A lysine near the end of one target helix stands out at this site, because the backbone of the starting binder gathers around it in a cluster of hydrogen bonds. The target is a polymerase beta nucleotidyltransferase domain-containing protein from Streptococcus, and the binder is an 83-residue minibinder. All structures and binding effects described here are computed predictions, not laboratory measurements.

Target sequence: MGNAIINLISNIEFKKLLDETIRFELYQFGSSLEKEEFNDIDLLLIYKNSEKNKQNEILTLKKIIKSYLFKQYQIDIDITVLSENEEKEKKFLEQVNYIKVY

Starting binder: NNGFSIEEQAEEGLEILVDVFKKDDESLDLEELIKKLTKYVSEEVAYWFIRAYLVLSYESKNEKEFEKEMSKKIFEILKEANN

That lysine is K71. The binder approaches it from the end of its first helix and the following loop, while its third helix lies across target K16, L17, K63, I64, S67 and Y68. Each step mutates the current lead, the best design so far, and is judged against it.

The first step combines F21M and Y58R. F21, in the binder's first helix, packs on target K71 and hydrogen-bonds to it through the backbone, while Y58, in the third helix, rests on target K63 and K66. The calculation strongly disfavors the pair and finds no reliable binding arrangement. An arginine among lysines may be repelled, but its effect cannot be separated from the loss of the phenylalanine ring.

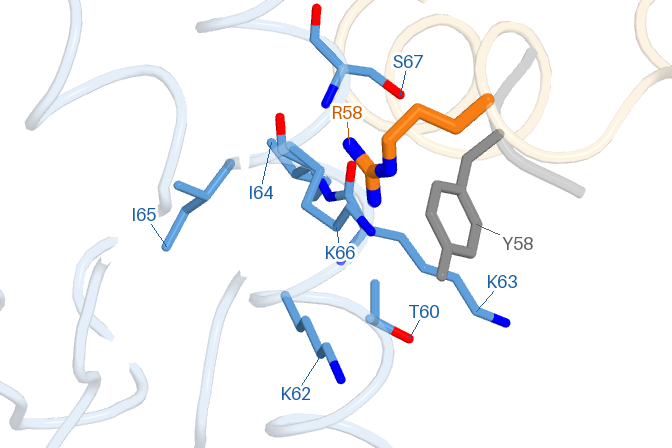
Y58R overlaid on the earlier pose near target K63 and K66, with the old side chain gray, the new one orange and target residues blue. Only one of the repeated predictions is pictured each time, with dashes for its possible hydrogen bonds; only those that persist from model to model count as bonds in the text.

Next come E26H and V55L. The backbone of loop residue E26 bonds to target K71, and V55, in the third helix, sits against target K63 and I64. Together the mutations are predicted to weaken binding. H26 only grazes K71, and L55 trades I64 for target T60. The longer leucine may fit less well, although either mutation could be responsible.

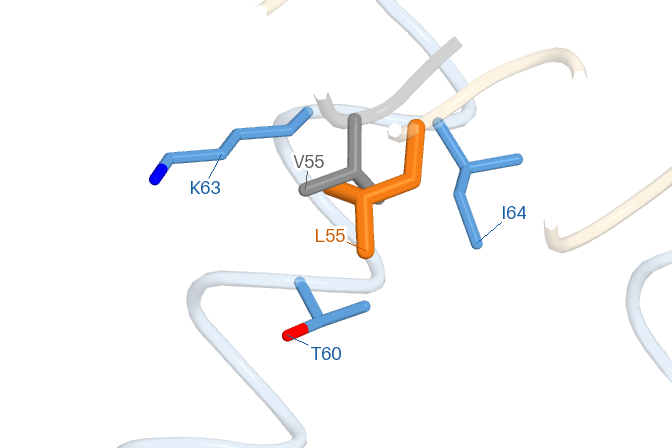
V55L beside target T60, K63 and I64.

Y47K replaces a third-helix tyrosine that lies on target K16 and L17. Predicted binding becomes much weaker. The new lysine hardly reaches K16 and no longer packs on L17. A broad ring can cover both the leucine and the hydrocarbon stem of K16, whereas a lysine probably covers little and brings like charges together.

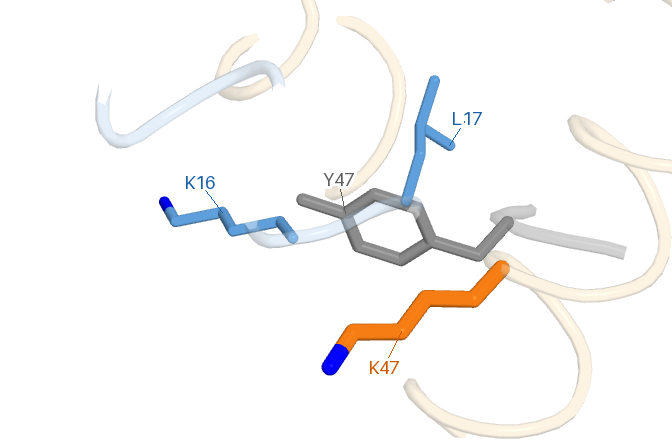
Y47K with target K16 and L17.

One helical turn along, R51A shortens an arginine that hydrogen-bonds to the backbone of target K16 and L17 and packs on L17 and I64. This is strongly disfavored by the calculation, and no dependable pose emerges. The arginine appears to do two jobs, bonding with its tip and packing with its stem, and a methyl group replaces neither.

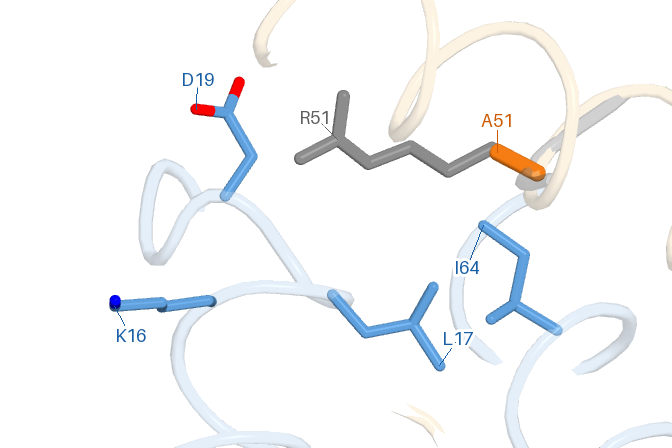
R51A overlaid on the earlier pose, with target K16, L17 and I64.

L28Q alters a loop leucine that packs on target Y68 and K71 and bonds through its backbone to target Q72. The mutation is predicted to weaken binding greatly. Q28 keeps only a faint contact with Q72, and the backbone bonds from binder K23 and E26 to K71 disappear. The nonpolar leucine likely helps seat the whole loop.

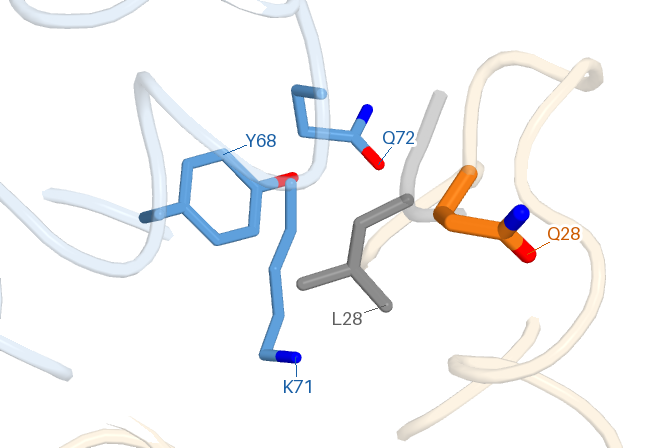
L28Q near target Y68, K71 and Q72.

The following step joins R51I and L54R. Binder R51 grips the target backbone at K16 and L17, while L54, also in the third helix, nestles among target L17, I64, S67 and Y68 and makes a backbone bond to S67. The calculation heavily disfavors the combination and cannot place the binder with confidence. Isoleucine has no side-chain hydrogen-bond donor, and the new arginine puts a charge in a largely nonpolar patch, so both mutations are plausible causes.

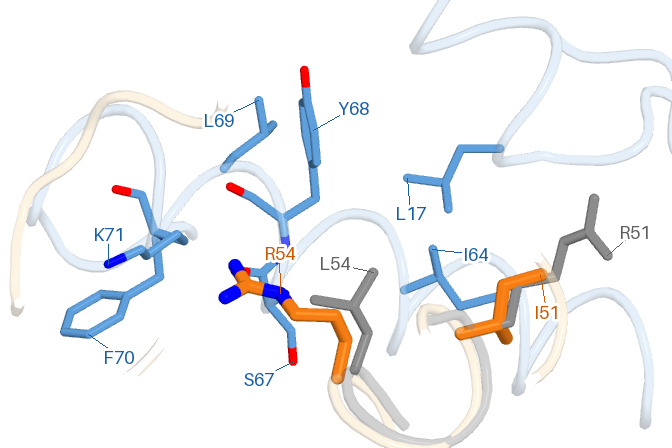
R51I and L54R overlaid on the earlier pose, with target L17, I64, S67 and Y68.

L30N changes a leucine in the binder's second helix that packs against target E13. Binding is predicted to weaken sharply, with no trustworthy pose remaining. That contact alone hardly explains so large an effect. Asparagine is more polar and a poorer helix former, so it may also unsettle the binder locally.

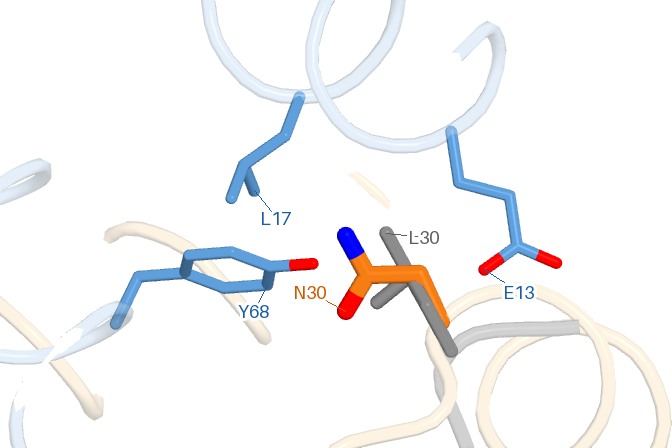
L30N overlaid on the earlier pose, near target E13, L17 and Y68.

L28N returns to the loop leucine that rests on target Y68 and K71. The calculation disfavors it, though less severely than L28Q. N28 retains the backbone bond to target Q72 but gives up the packing. Both amides thus suggest that this position needs a nonpolar surface in addition to its backbone bond.

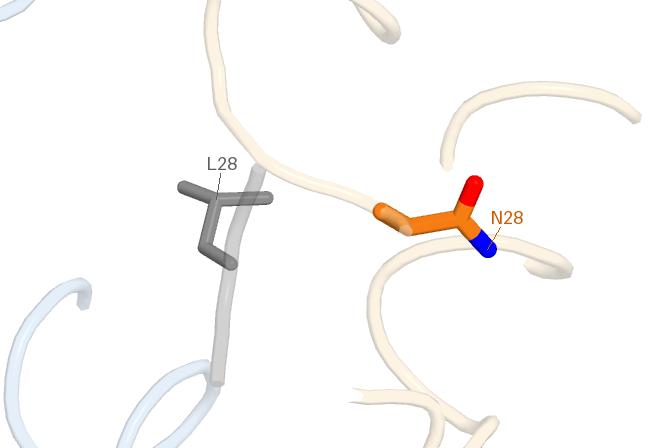
L28N with the old binder overlaid on the new pose, and no target residue close enough to be drawn.

E43D and V55F are then tried together in the third helix, where E43 just brushes target K16 and V55 contacts target K63 and I64. Weaker binding is predicted. D43 has no lasting target contact, and F55, like L55 before it, moves from I64 to target T60. Larger side chains may be unable to sit where valine does, but neither has been tested alone.

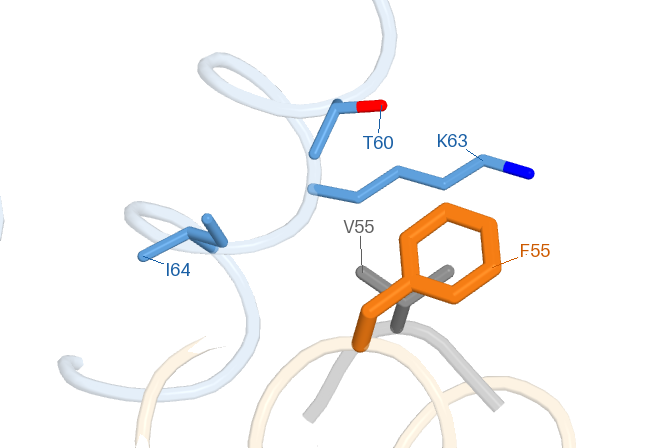
V55F beside target T60, K63 and I64.

L54V trims the binder leucine lodged among target L17, I64, S67 and Y68. It is strongly disfavored by the calculation, which yields no convincing complex. Valine is also hydrophobic, so shape is the likely problem: it is shorter and branches close to the backbone, which also suits a helix less well.

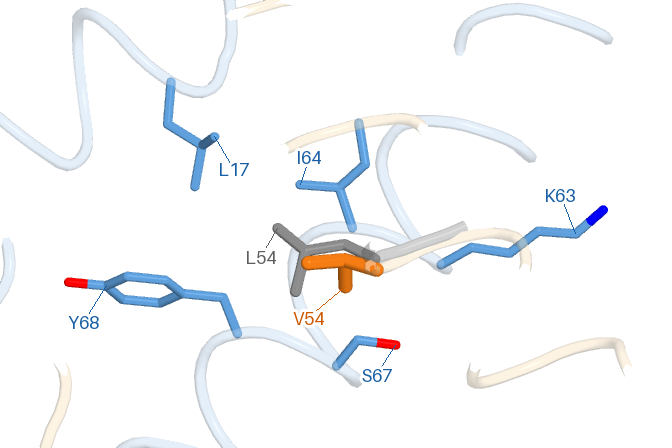
L54V overlaid on the earlier pose, among target L17, I64, S67 and Y68.

L30H and L54W put rings in place of two binder leucines, the first touching target E13 and the second the patch around target L17 and Y68. The pair is predicted to weaken binding drastically, leaving the binder's placement uncertain. Tryptophan may be too large for the patch and histidine too polar for its position, but their shares are unknown.

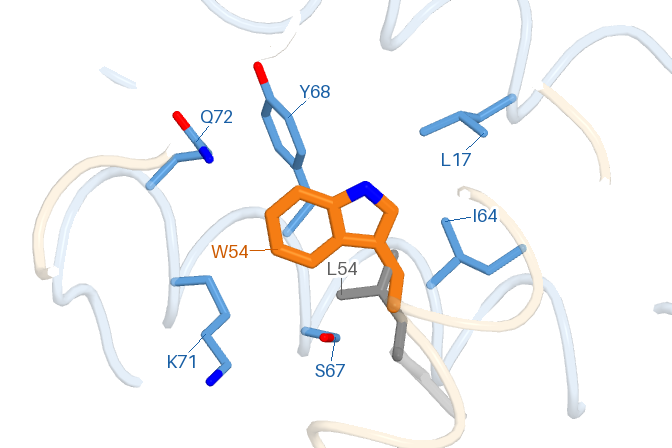
L54W with target L17, I64, S67 and Y68.

E26Q and S27P alter neighbors in the binder loop. The backbone of E26 bonds to target K71, and S27 leans on target Q72. This step is favored by the calculation, and both mutations enter the current lead. Q26 and P27 touch the target only lightly, and binder F21 and K23 lose contacts with K71. Elsewhere, binder Y53 gains packing on K71, L30 on target F14 and I34 on target E13. Similar shifts occur in disfavored variants, so the contacts do not explain the gain. Proline may stiffen the loop usefully, though its role is not isolated.

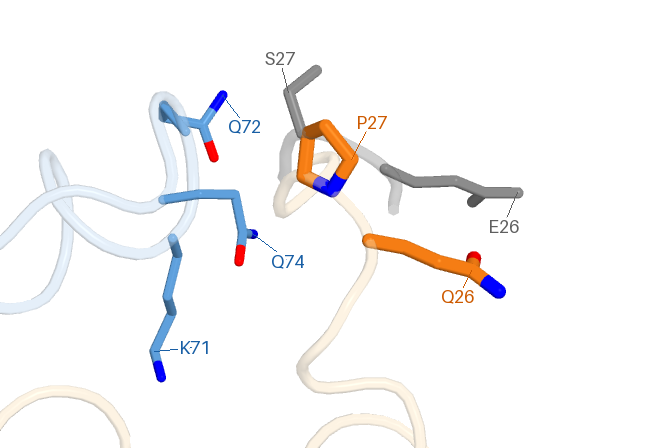
E26Q and S27P near target K71, Q72 and Q74.

Y58K replaces the binder tyrosine that now packs on target K63, K66 and S67. The calculation disfavors it by a wide margin and settles on no reliable pose. This time the mutation stands alone, strengthening the inference from Y58R that positive charge is unwelcome among the target's lysines.

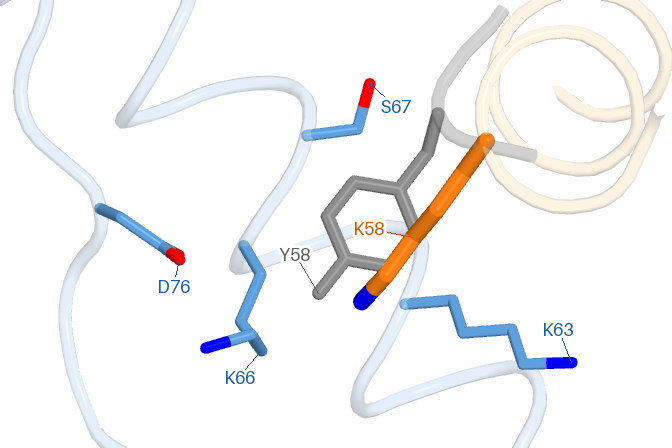
Y58K overlaid on the earlier pose, near target K63, K66 and S67.

P27Y and L28K revisit the loop. P27 skims target K71 and Q72, while L28 packs on K71 and bonds through its backbone to Q72. Much weaker binding is predicted. Y27 makes only glancing contact with target Y68 and Q72, and K28 with Q72. Losing the leucine fits the earlier results at position 28, although removing the proline may contribute too.

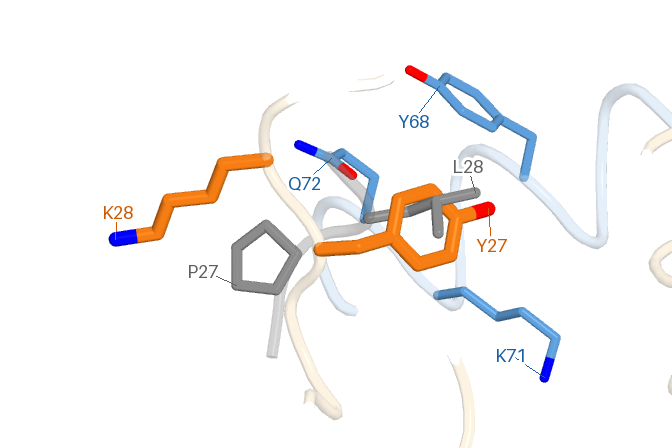
P27Y and L28K with target Y68, K71 and Q72.

Y58D is another substitution for the binder tyrosine lying on target K63, K66 and S67. It is predicted to strengthen binding and is carried into the current lead. D58 hydrogen-bonds to S67 and forms a salt bridge with target K71, while binder L28 gains a backbone-to-backbone bond with K71 and L54 regains its packing on target L17. Set beside the lysine and arginine variants, this suggests that charge matters more than ring packing here: a short acid complements a basic surface.

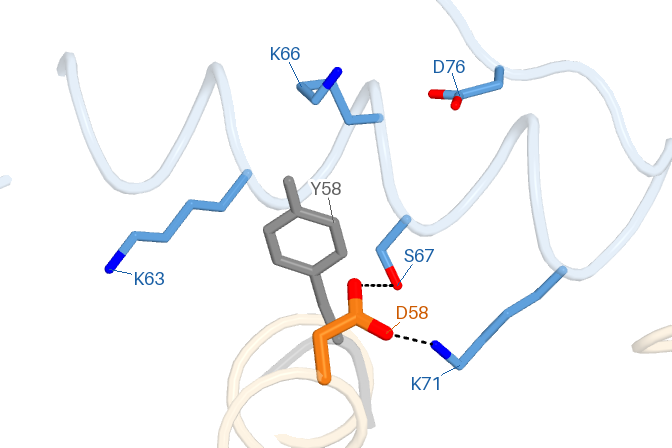
Y58D near target K63, K66, S67 and K71.

L30Y and Y47M follow. In the current lead, L30 packs on target E13 and Y68, and Y47 on target E13, K16 and L17. Predicted binding is essentially unchanged, and the mutations are not kept. Y30 extends its reach to target L17 and Q72, and M47 still covers K16 and L17, but binder L28 loses its hold on target K71. Gains and losses may cancel. At least in combination, these positions seem to tolerate other large, uncharged side chains.

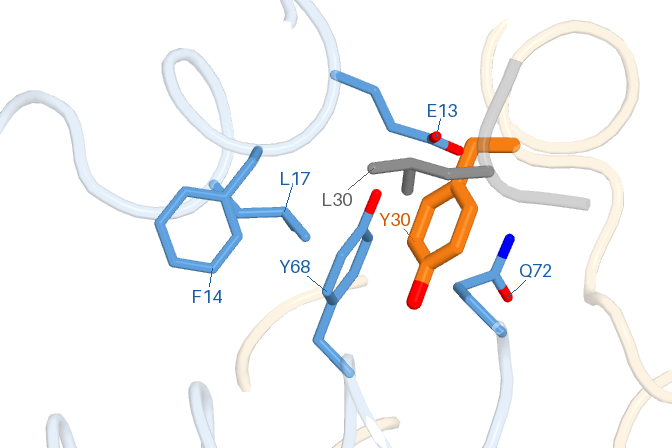
L30Y among target E13, F14, L17, Y68 and Q72.

R51A is now repeated on the current lead, where the arginine still bonds to the backbone of target K16 and L17 and packs on L17 and I64. Once more the calculation strongly disfavors it, and no credible pose is found. The added salt bridge at binder D58 evidently cannot make up for this anchor.

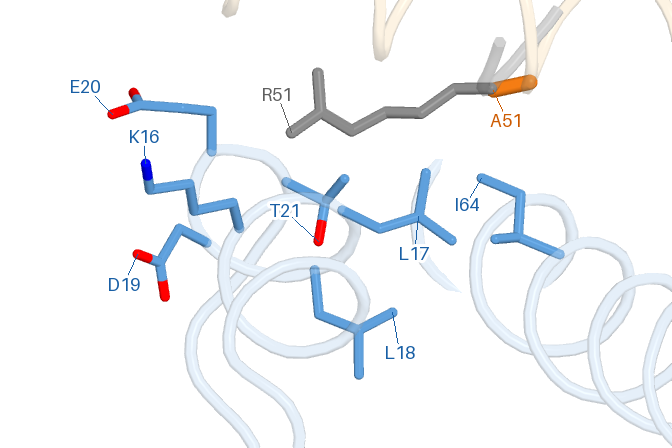
R51A overlaid on the earlier pose, near target K16, L17, L18 and I64.

L54A cuts back the binder leucine that now packs on target L17, S67 and Y68. A large loss of binding is predicted. A54 packs only on target I64, and binder S57 and D58 lose their bonds to target K71, with D58 also releasing S67. Leucine probably both fills the patch and holds the helix where its polar neighbors can reach their partners.

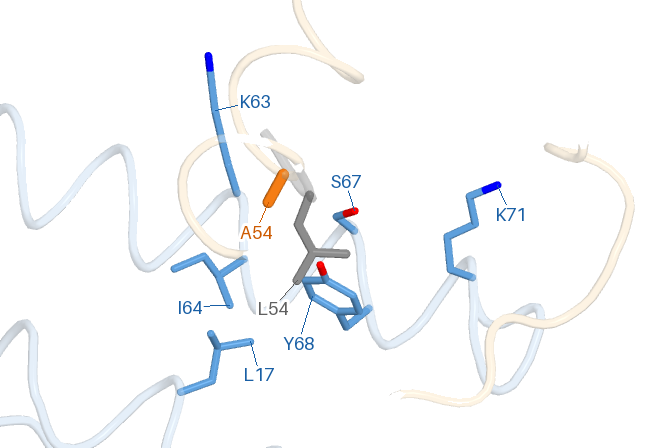
L54A among target L17, I64, S67 and Y68.

The best design overall carries E26Q, S27P and Y58D. It is favored over the starting binder, and its interface is predicted with confidence.

Final binder: NNGFSIEEQAEEGLEILVDVFKKDDQPLDLEELIKKLTKYVSEEVAYWFIRAYLVLSDESKNEKEFEKEMSKKIFEILKEANN

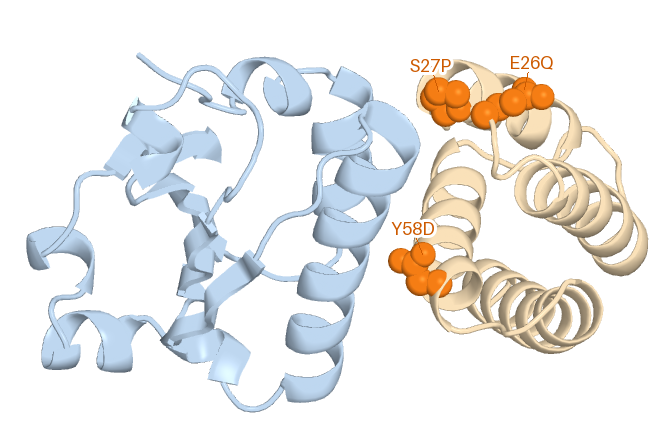
The final complex, with the target pale blue, the binder pale orange and side chains that differ from the start shown as orange spheres.

The predictions favor a binder that covers the target's nonpolar patch at L17, I64 and Y68 and complements the lysines around it. The third helix carries most of this interface. It wants arginine at binder position 51 to bond to the target backbone at K16 and L17, leucine at 54 to fit the patch, and a large uncharged residue such as tyrosine at 47. Aspartate at 58 engages target S67 and K71, and binder E43 and E59 add modelled salt bridges to target K16 and K63.

Outside that helix, the calculation prefers leucine at binder position 28, against target K71 and Q72, and a substantial hydrophobic side chain at 30, against target E13 and Y68. Glutamine at 26 and proline at 27 are supported as a pair. The changes to avoid are positive charge at binder positions 47 and 58, polar amides at 28 and 30, and shorter side chains at 51 and 54. Extra bulk at 54 or 55 also looks unfavorable, though that evidence comes only from paired mutations.